# Reading a minibinder interface on an amidase

The target was N-acetylmuramoyl-L-alanine amidase, or possibly one domain of it: MRKIEKIIIHCSATPPQSDIGVREIDMWHKERGWKGCGYHYVIKRDGEIQKGRGVEEIGAHTKGFNAKSIGICLVGGVDKNGKARDTKTQKQEASLRALLGELTEEFKGAEVLGHRDLDPNKECPSFDVRRWLNV

The starting design was a minibinder of 79 residues: MLDAIENDGIMELNDLFDAGLPERELRRRVARAVRKYLRQFRRAARTRRERREFRRFRRRFRAIARKLWPRFLARLAAQ

Backbone model:
């Protein structure tokens, strides 16, 4: 059983009009050389929580941090022009809070943060996760 | 350990091809990344099974790098 130290929030960097989920991400990640979806969970724009890679599998979402983390992808994260923007829907926010509640109970002590908290050159997931957790 | 090295290596290749680097610099960085992750994987592969996994990774990792080049070049040609 692998130890989970971090739960890392990502976005797909897709505009609001893209209706994607785990199937599309799995296909794209395979085309880029991974075995499939590198995230453990994908939250669609309507709030549906889809399972990606199994939680006991090492993910492919955050270089240097994959071995001891869970990756969650929020579909969205850019506007129609491709500029980083907090595009979370109300249903996605509710689902993310519920999923984080479950995961932090299962993996006690795991830190919840965004991709950009670990990589200063990234805007992903296009919002401040730590600030968002406090509201 | 070996899965994390593989995933990180594939991630670094994709990051390099997405970074908008000039082609010459991209070639240098891709070559460096390939050498780096092959070395890391080989050092970590200790058992006979893991050494077989290294040989599969080496073949696959080089193939991934080769596969990503046409996408980069097609994007440049479209601009």
């Amino acid at each position: 059983m692998r130890k989970i130290e971090k739960i890392i929030i990502h976005c797909s960097a897709t505009p609001p009009q893209s209706d994607i989920g785990v199937r599309e991400i799995d296909m794209w990640h395979k085309e880029r050389g991974w075995k499939g979806c590198g995230y453990h969970y994908v939250i669609k724009r309507d709030g549906e929580i889809q399972k990606g890679r199994g939680v006991e599998e090492i993910g492919a979402h955050t270089k240097g941090f994959n071995a001891k983390s869970i990756g969650i992808c929020l579909v969205g994260g850019v506007d129609k022009n491709g500029k980083a923007r907090d595009t979370k829907t109300q249903k996605q926010e509710a689902s993310l809070r519920a999923l984080l509640g479950e995961l932090t109970e299962e993996f006690k002590g795991a830190e919840v943060l965004g991709h950009r908290d670990l990589d200063p050159n990234k805007e992903c997931p296009s919002f401040d996760v730590r600030r968002w957790l406090n509201v | 350990m070996l899965d994390a090295i593989e995933n990180d290596g594939i991630m670094e290749l994709n990051d390099l091809f997405d970074a908008g680097l000039p082609e010459r610099e991209l070639r240098r960085r891709v070559a460096r990344a390939v050498r780096k992750y092959l070395r890391q994987f080989r050092r970590a592969a200790r058992t006979r099974r893991e050494r077989r996994e290294f040989r599969r990774f080496r073949r696959r990792f080089r193939a991934i790098a080769r596969k990503l080049w046409p996408r980069f070049l097609a994007r440049l040609a479209a601009q």

The site consisted mostly of target loops. One stretch ran from R32, at the end of a helix, through G33 and W34, and another ran from I58 to A67, with K122 nearby. The binder laid helix 1 across this surface, pairing acidic side chains with the target's R32, K63 and K122, while helix 3 reached target G33.

All structures and binding effects described here were model predictions, and experiments might show something different. A script chose the replacements, and each variant was compared with the working design, meaning the best one up to that point.

## Helix 1 and the target's basic residues

The variant N14→Q/D15→Q was strongly disfavored by the calculation. Binder N14 had hydrogen-bonded to target R32, including its backbone, and rested against W34, while binder D15 had formed a salt bridge with target K122. The variant could not be placed on the target with confidence. Both side chains grew longer and one lost its charge, and either change could have been responsible.

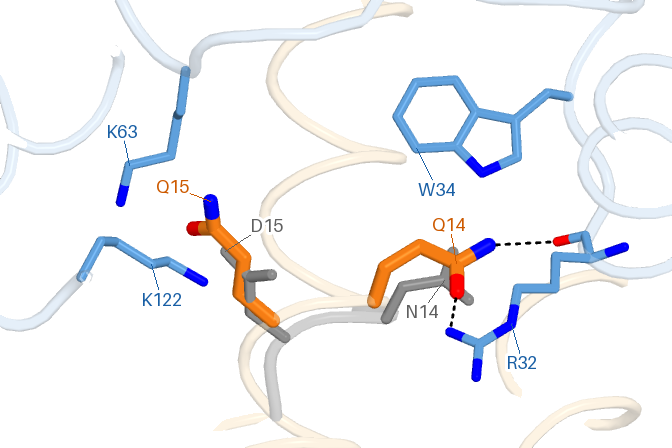
N14→Q/D15→Q beside target R32, W34, K63 and K122, with old side chains in gray, new ones in orange and target residues in blue. These views use one predicted model apiece and draw its polar contacts as dashes; the discussion ignores those that don't recur across predictions.

E12→L was disfavored. The binder's glutamate had made a salt bridge with target K63, and with leucine there was no reliable model of the complex. Leucine cannot balance a lysine's charge, which may explain the result.

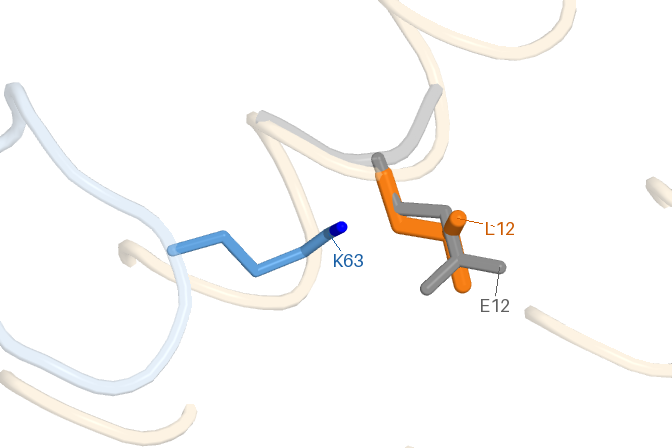
E12→L shown with target K63.

The calculation strongly favored N14→H, which became the working design. Histidine kept the hydrogen bond to the backbone of target R32 and still lay against that residue, but gave up asparagine's other hydrogen bond to R32 and its contact with target W34. Binder N7 now met W34 and lost its bond to the backbone of target I58.

On helix 3, binder I64 eased away from target G33, and binder R71 no longer sat near the like charge of target R32. A ring suited to lying against arginine, together with less repulsion, may have helped, although the contacts did not clearly account for so large a gain.

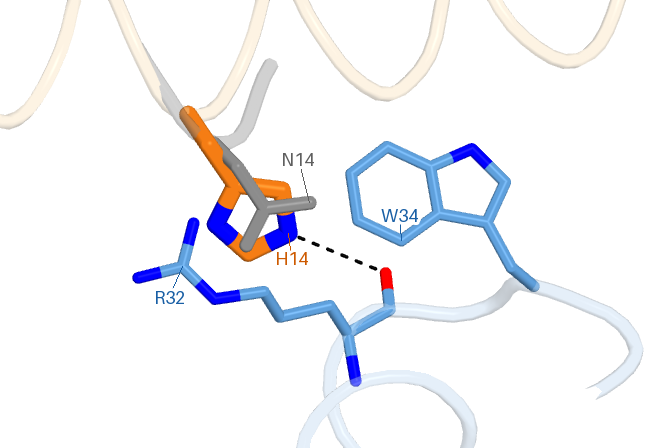
N14→H shown with target R32 and W34.

## The flanks of the interface

D3→N/Y37→R was strongly disfavored. In the working design, binder D3 formed a salt bridge with target K35 and leaned on I58, whereas asparagine only grazed them. Binder Y37, on helix 2, had brushed target K63, and arginine found no lasting partner. The salt bridges from binder E12 to target K63 and from binder D15 to target K122 also disappeared. Both replacements made the binder more positive, plausibly a poor match for a lysine-rich site.

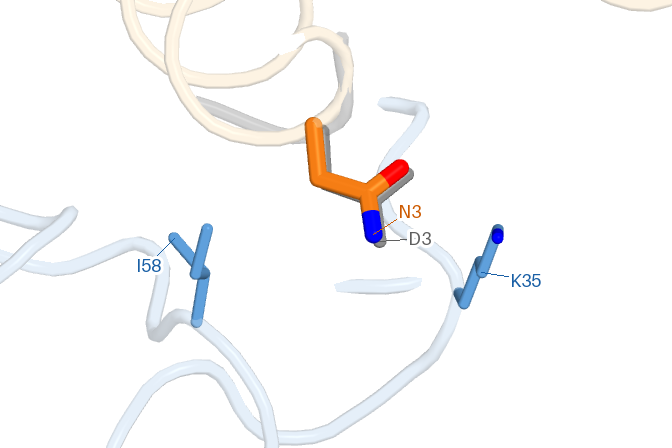
D3→N shown with target K35 and I58.

On helix 3, I64→H was strongly disfavored by the calculation. The isoleucine had made only glancing contact with target R32 and G33, yet the histidine variant had no dependable binding geometry. Such light contact did not explain the loss. Perhaps the isoleucine also helped the binder's own helices fit together.

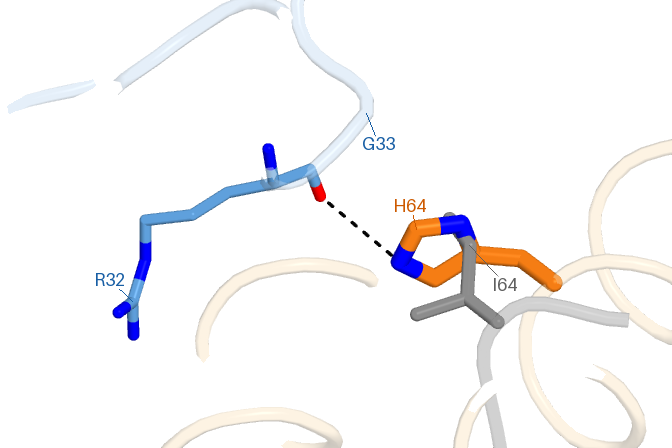
I64→H shown with target R32 and G33.

## The middle of helix 1, around target W34

The calculation strongly disfavored M11→N/H14→N. Binder M11 had stretched across target W34, A60, H61, T62 and K63, whereas the shorter asparagine touched K63 and hydrogen-bonded to N66. Binder N14 kept the bond to the target R32 backbone and regained W34. Elsewhere, binder D3 and A4 left target I58, binder N7 lost its backbone bond with W34, and binder D15 approached the like charge of target D119. Because this variant undid the favored histidine, the cost of N11 itself remained unknown.

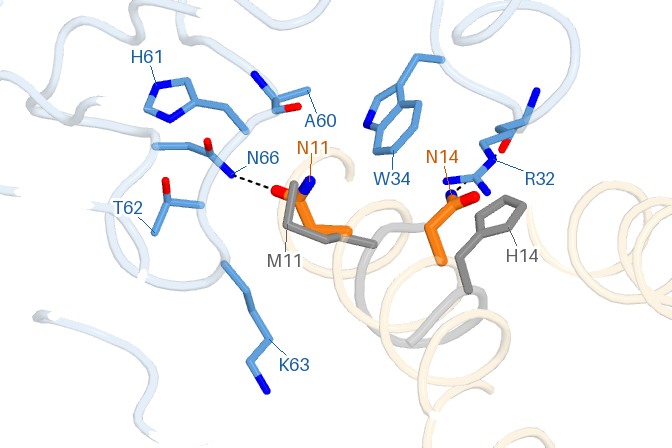
M11→N/H14→N shown with target R32, W34, A60 through K63, and N66.

I10→K was strongly disfavored as well. Binder I10 had rested against target W34, and the lysine variant could not be positioned reliably. A branched hydrocarbon suits the broad ring of tryptophan, while a charged group pays a price for being shielded from water, so this position probably needed to stay nonpolar.

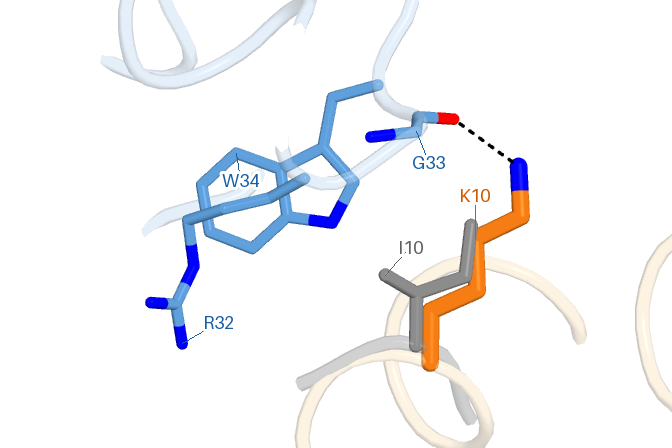
I10→K shown with target R32, G33 and W34.

The paired replacement I10→S/M11→S was strongly disfavored by the calculation. Both original side chains had touched target W34, with the methionine extending to the target loop from A60 to K63. No trustworthy complex emerged. The small serines presumably left much of that surface uncovered, though their separate effects could not be told apart.

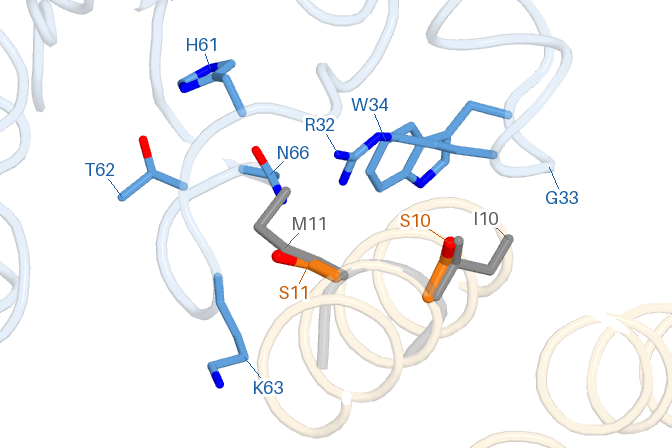
I10→S/M11→S laid onto the earlier design's pose, with target residues including W34, H61, T62 and K63.

## The binder's N-terminus and target I58

A4→V was strongly disfavored. Binder A4 had sat against target I58, and valine kept that contact while also reaching target A67. Farther along the helix, however, binder E12 lost its salt bridge to target K63. The extra bulk may have shifted the helix, and valine is also a poorer helix former than alanine. Touching more of the target was no guarantee of better predicted binding.

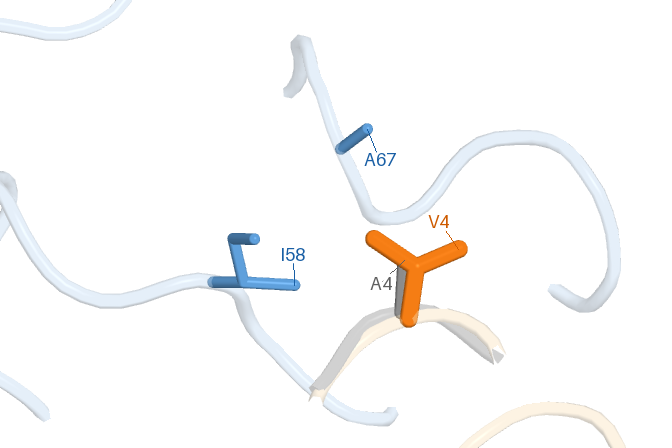
A4→V shown with target I58 and A67.

The calculation disfavored M1→V. The methionine, in the loop preceding helix 1, had only skimmed target I58, and valine made no consistent contact with the target. So small a difference offered little explanation for the outcome.

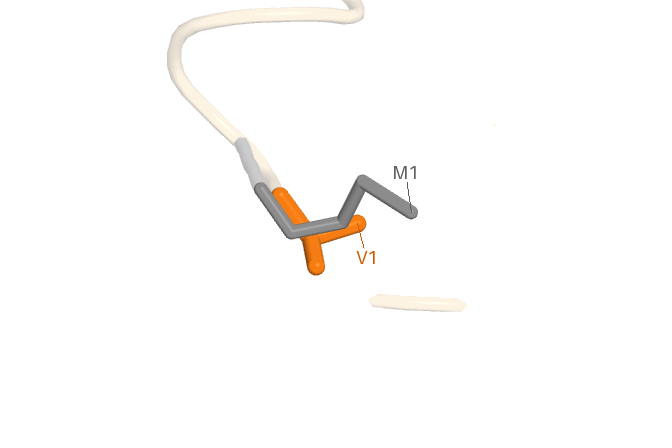
M1→V, with no target residue near enough to be drawn.

## Around the target's K63 loop

D15→S/R60→A was strongly disfavored by the calculation. In the working design, binder D15 formed salt bridges with target K63 and K122, and binder R60, on helix 3, hydrogen-bonded to the backbone of target G33. The variant's placement was uncertain. Serine lacks the charge and alanine lacks a side-chain donor, so the pair probably loosened both helices' hold on the target.

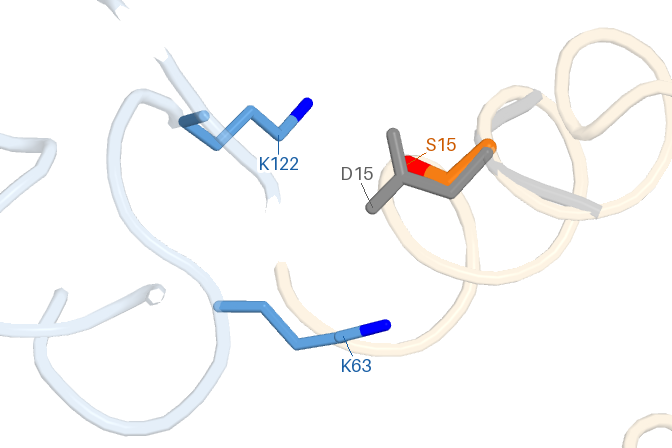
D15→S laid onto the earlier design's pose, with target K63 and K122.

D8→Q, too, was strongly disfavored. Binder D8 had nestled against target K63 while hydrogen-bonding to N66 and the backbone of G64. With glutamine, no convincing arrangement was found. A short, charged carboxylate is a good acceptor for the donors in such a loop, and a longer, neutral amide probably could not reproduce that fit.

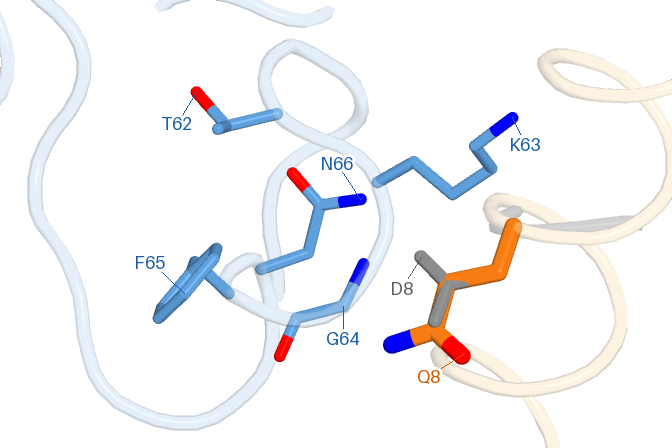
D8→Q laid onto the earlier design's pose, with target T62 through N66.

The calculation strongly disfavored H14→L/D15→W. The variant removed both the histidine that bonded to the target R32 backbone and the aspartate that paired with target K63 and K122, and it yielded no reliable complex. Two largely nonpolar side chains seemed ill suited to this charged patch, but neither was tested alone.

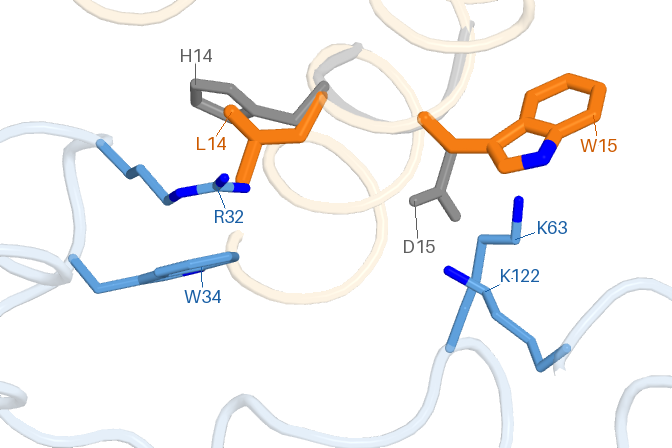
H14→L/D15→W laid onto the earlier design's pose, with target R32, W34, K63 and K122.

A4→F/M11→L was strongly disfavored. Phenylalanine added target A67 to the I58 contact, as valine had, and leucine kept methionine's partners except target A60. Binder N7 lost both its packing and its backbone hydrogen bond with target W34, and binder D15 moved near the negative charge of target D119. Bulk at binder position 4 was a reasonable suspect after A4→V, although the branched leucine could also have contributed.

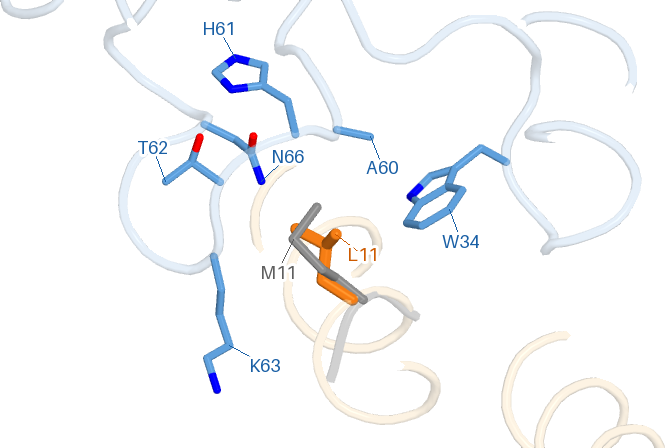
M11→L shown with target W34, A60 through K63, and N66.

M11→Q/R60→A was favored by the calculation, and both replacements joined H14 in the working design. Binder Q11 still lay against target W34 and K63 but gave up methionine's contacts with target A60, H61 and T62. The binder's new alanine lost the hydrogen bond to target G33, and binder D15 lost its salt bridge with target K122.

These losses did not explain the gain, and neither replacement could be credited alone. Glutamine is unbranched and about as long as methionine, so it may have preserved the useful reach while better suiting polar surroundings. Since R60→A was tolerated here, suspicion for the earlier D15→S/R60→A result shifted toward the serine.

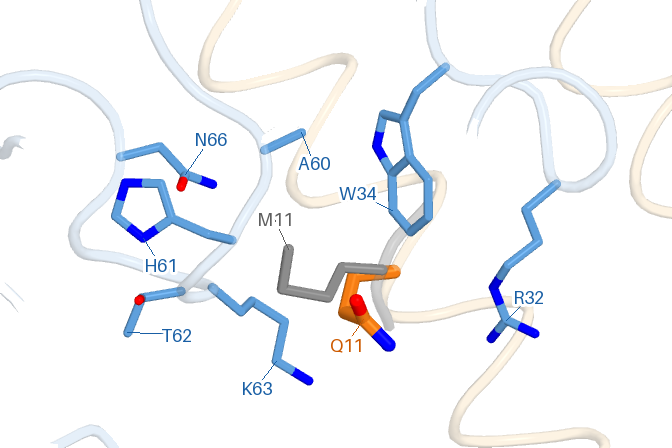
M11→Q shown with target R32, W34, A60 through K63, and N66.

## Target R32 and G33, and the I58 edge

The calculation favored A60→H on the binder's helix 3, and it was carried into the working design. Alanine had made no lasting contact with the target. Histidine hydrogen-bonded to the backbone of target G33 and settled against it, and binder I64 regained its packing there. Glycine leaves its backbone unusually accessible, which probably suited a flat ring able to form a hydrogen bond at close range.

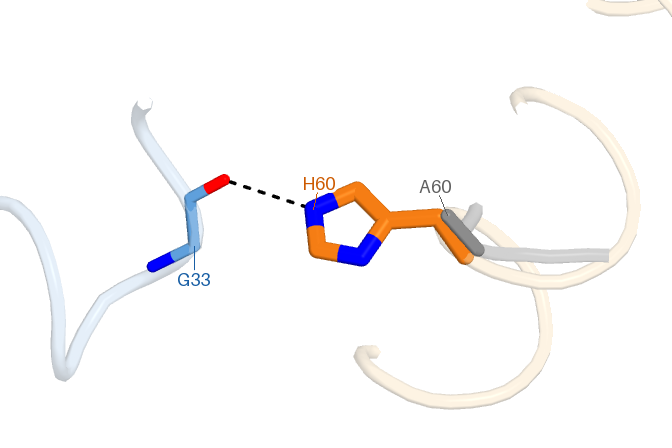
Binder A60→H shown with target G33.

H14→D was strongly disfavored. Aspartate formed a salt bridge with target R32 in place of histidine's packing and backbone hydrogen bond. Its binder neighbor D15 switched from target K63 to K122, and binder I10 gained contact with target G33. An exposed charge pair competes with water, and here it was apparently worth less than histidine's close fit. Adjacent aspartates may also have repelled each other.

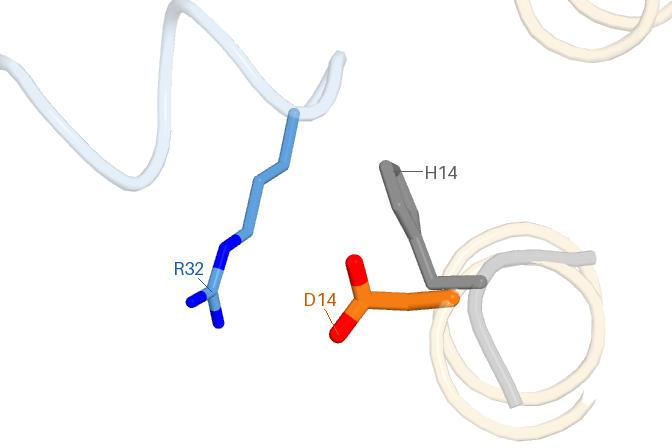
H14→D shown with target R32.

M1→Y/D3→Y was disfavored by the calculation. Binder Y1 rested on target I58 more firmly than methionine had, and binder A4 picked up target A67. Binder Y3, however, kept neither the aspartate's salt bridge to target K35 nor its contact with I58. The new packing seemingly did not repay those losses, a reading consistent with the earlier variant containing D3→N.

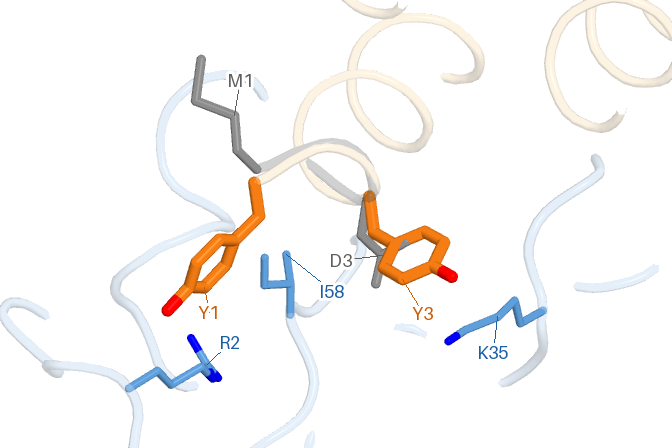
M1→Y/D3→Y shown with target R2, K35 and I58.

The calculation strongly disfavored I64→N. Isoleucine had lain against target G33, whereas asparagine hydrogen-bonded to the backbone of target R32, and binder I10 came into contact with G33. Taken with I64→H, this suggested that the position needed nonpolar bulk, at the interface or within the binder, and that a new hydrogen bond was no substitute.

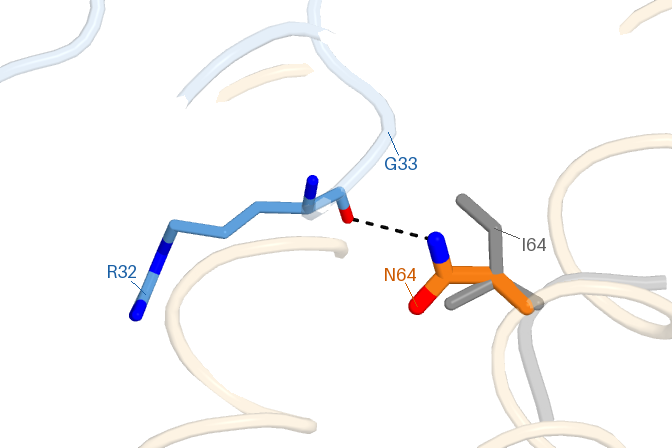
I64→N shown with target R32 and G33.

## The interface as a whole

The best design overall carried M11→Q/N14→H/R60→H and was strongly favored over the start by the calculation. Its sequence was: MLDAIENDGIQELHDLFDAGLPERELRRRVARAVRKYLRQFRRAARTRRERREFRRFRRHFRAIARKLWPRFLARLAAQ

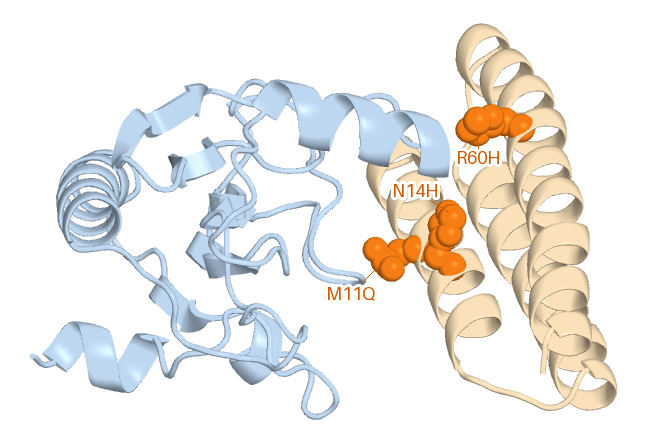
The whole final complex, with the target in pale blue, the binder in pale orange and side chains that differ from the start as orange spheres.

In this confidently predicted complex, helix 1 carried most of the interface. Binder N7 contacted target W34, G59 and A60, while on helix 3, binder K67 and R71 formed salt bridges with target E31. None of these binder residues was ever replaced, so their importance was untested.

The predictions favored histidine at binder positions 14 and 60, where it combined packing with a hydrogen bond to the target backbone at R32 and G33, respectively. They also favored keeping a short aspartate at position 8 for the target's K63 loop, nonpolar isoleucines at 10 and 64 beside target W34 and G33, and a small alanine at 4. Binder M1 and E12 were each preferred to the one alternative tried. With less certainty, since the evidence came from paired replacements, they favored a long, unbranched side chain such as glutamine at 11 and acids at 3 and 15 facing target K35 and K63.

The changes to avoid, by these predictions, were removing acids opposite the target's lysines, enlarging binder position 4, and trading close packing at 10, 14 or 64 for a charge or a lone hydrogen bond.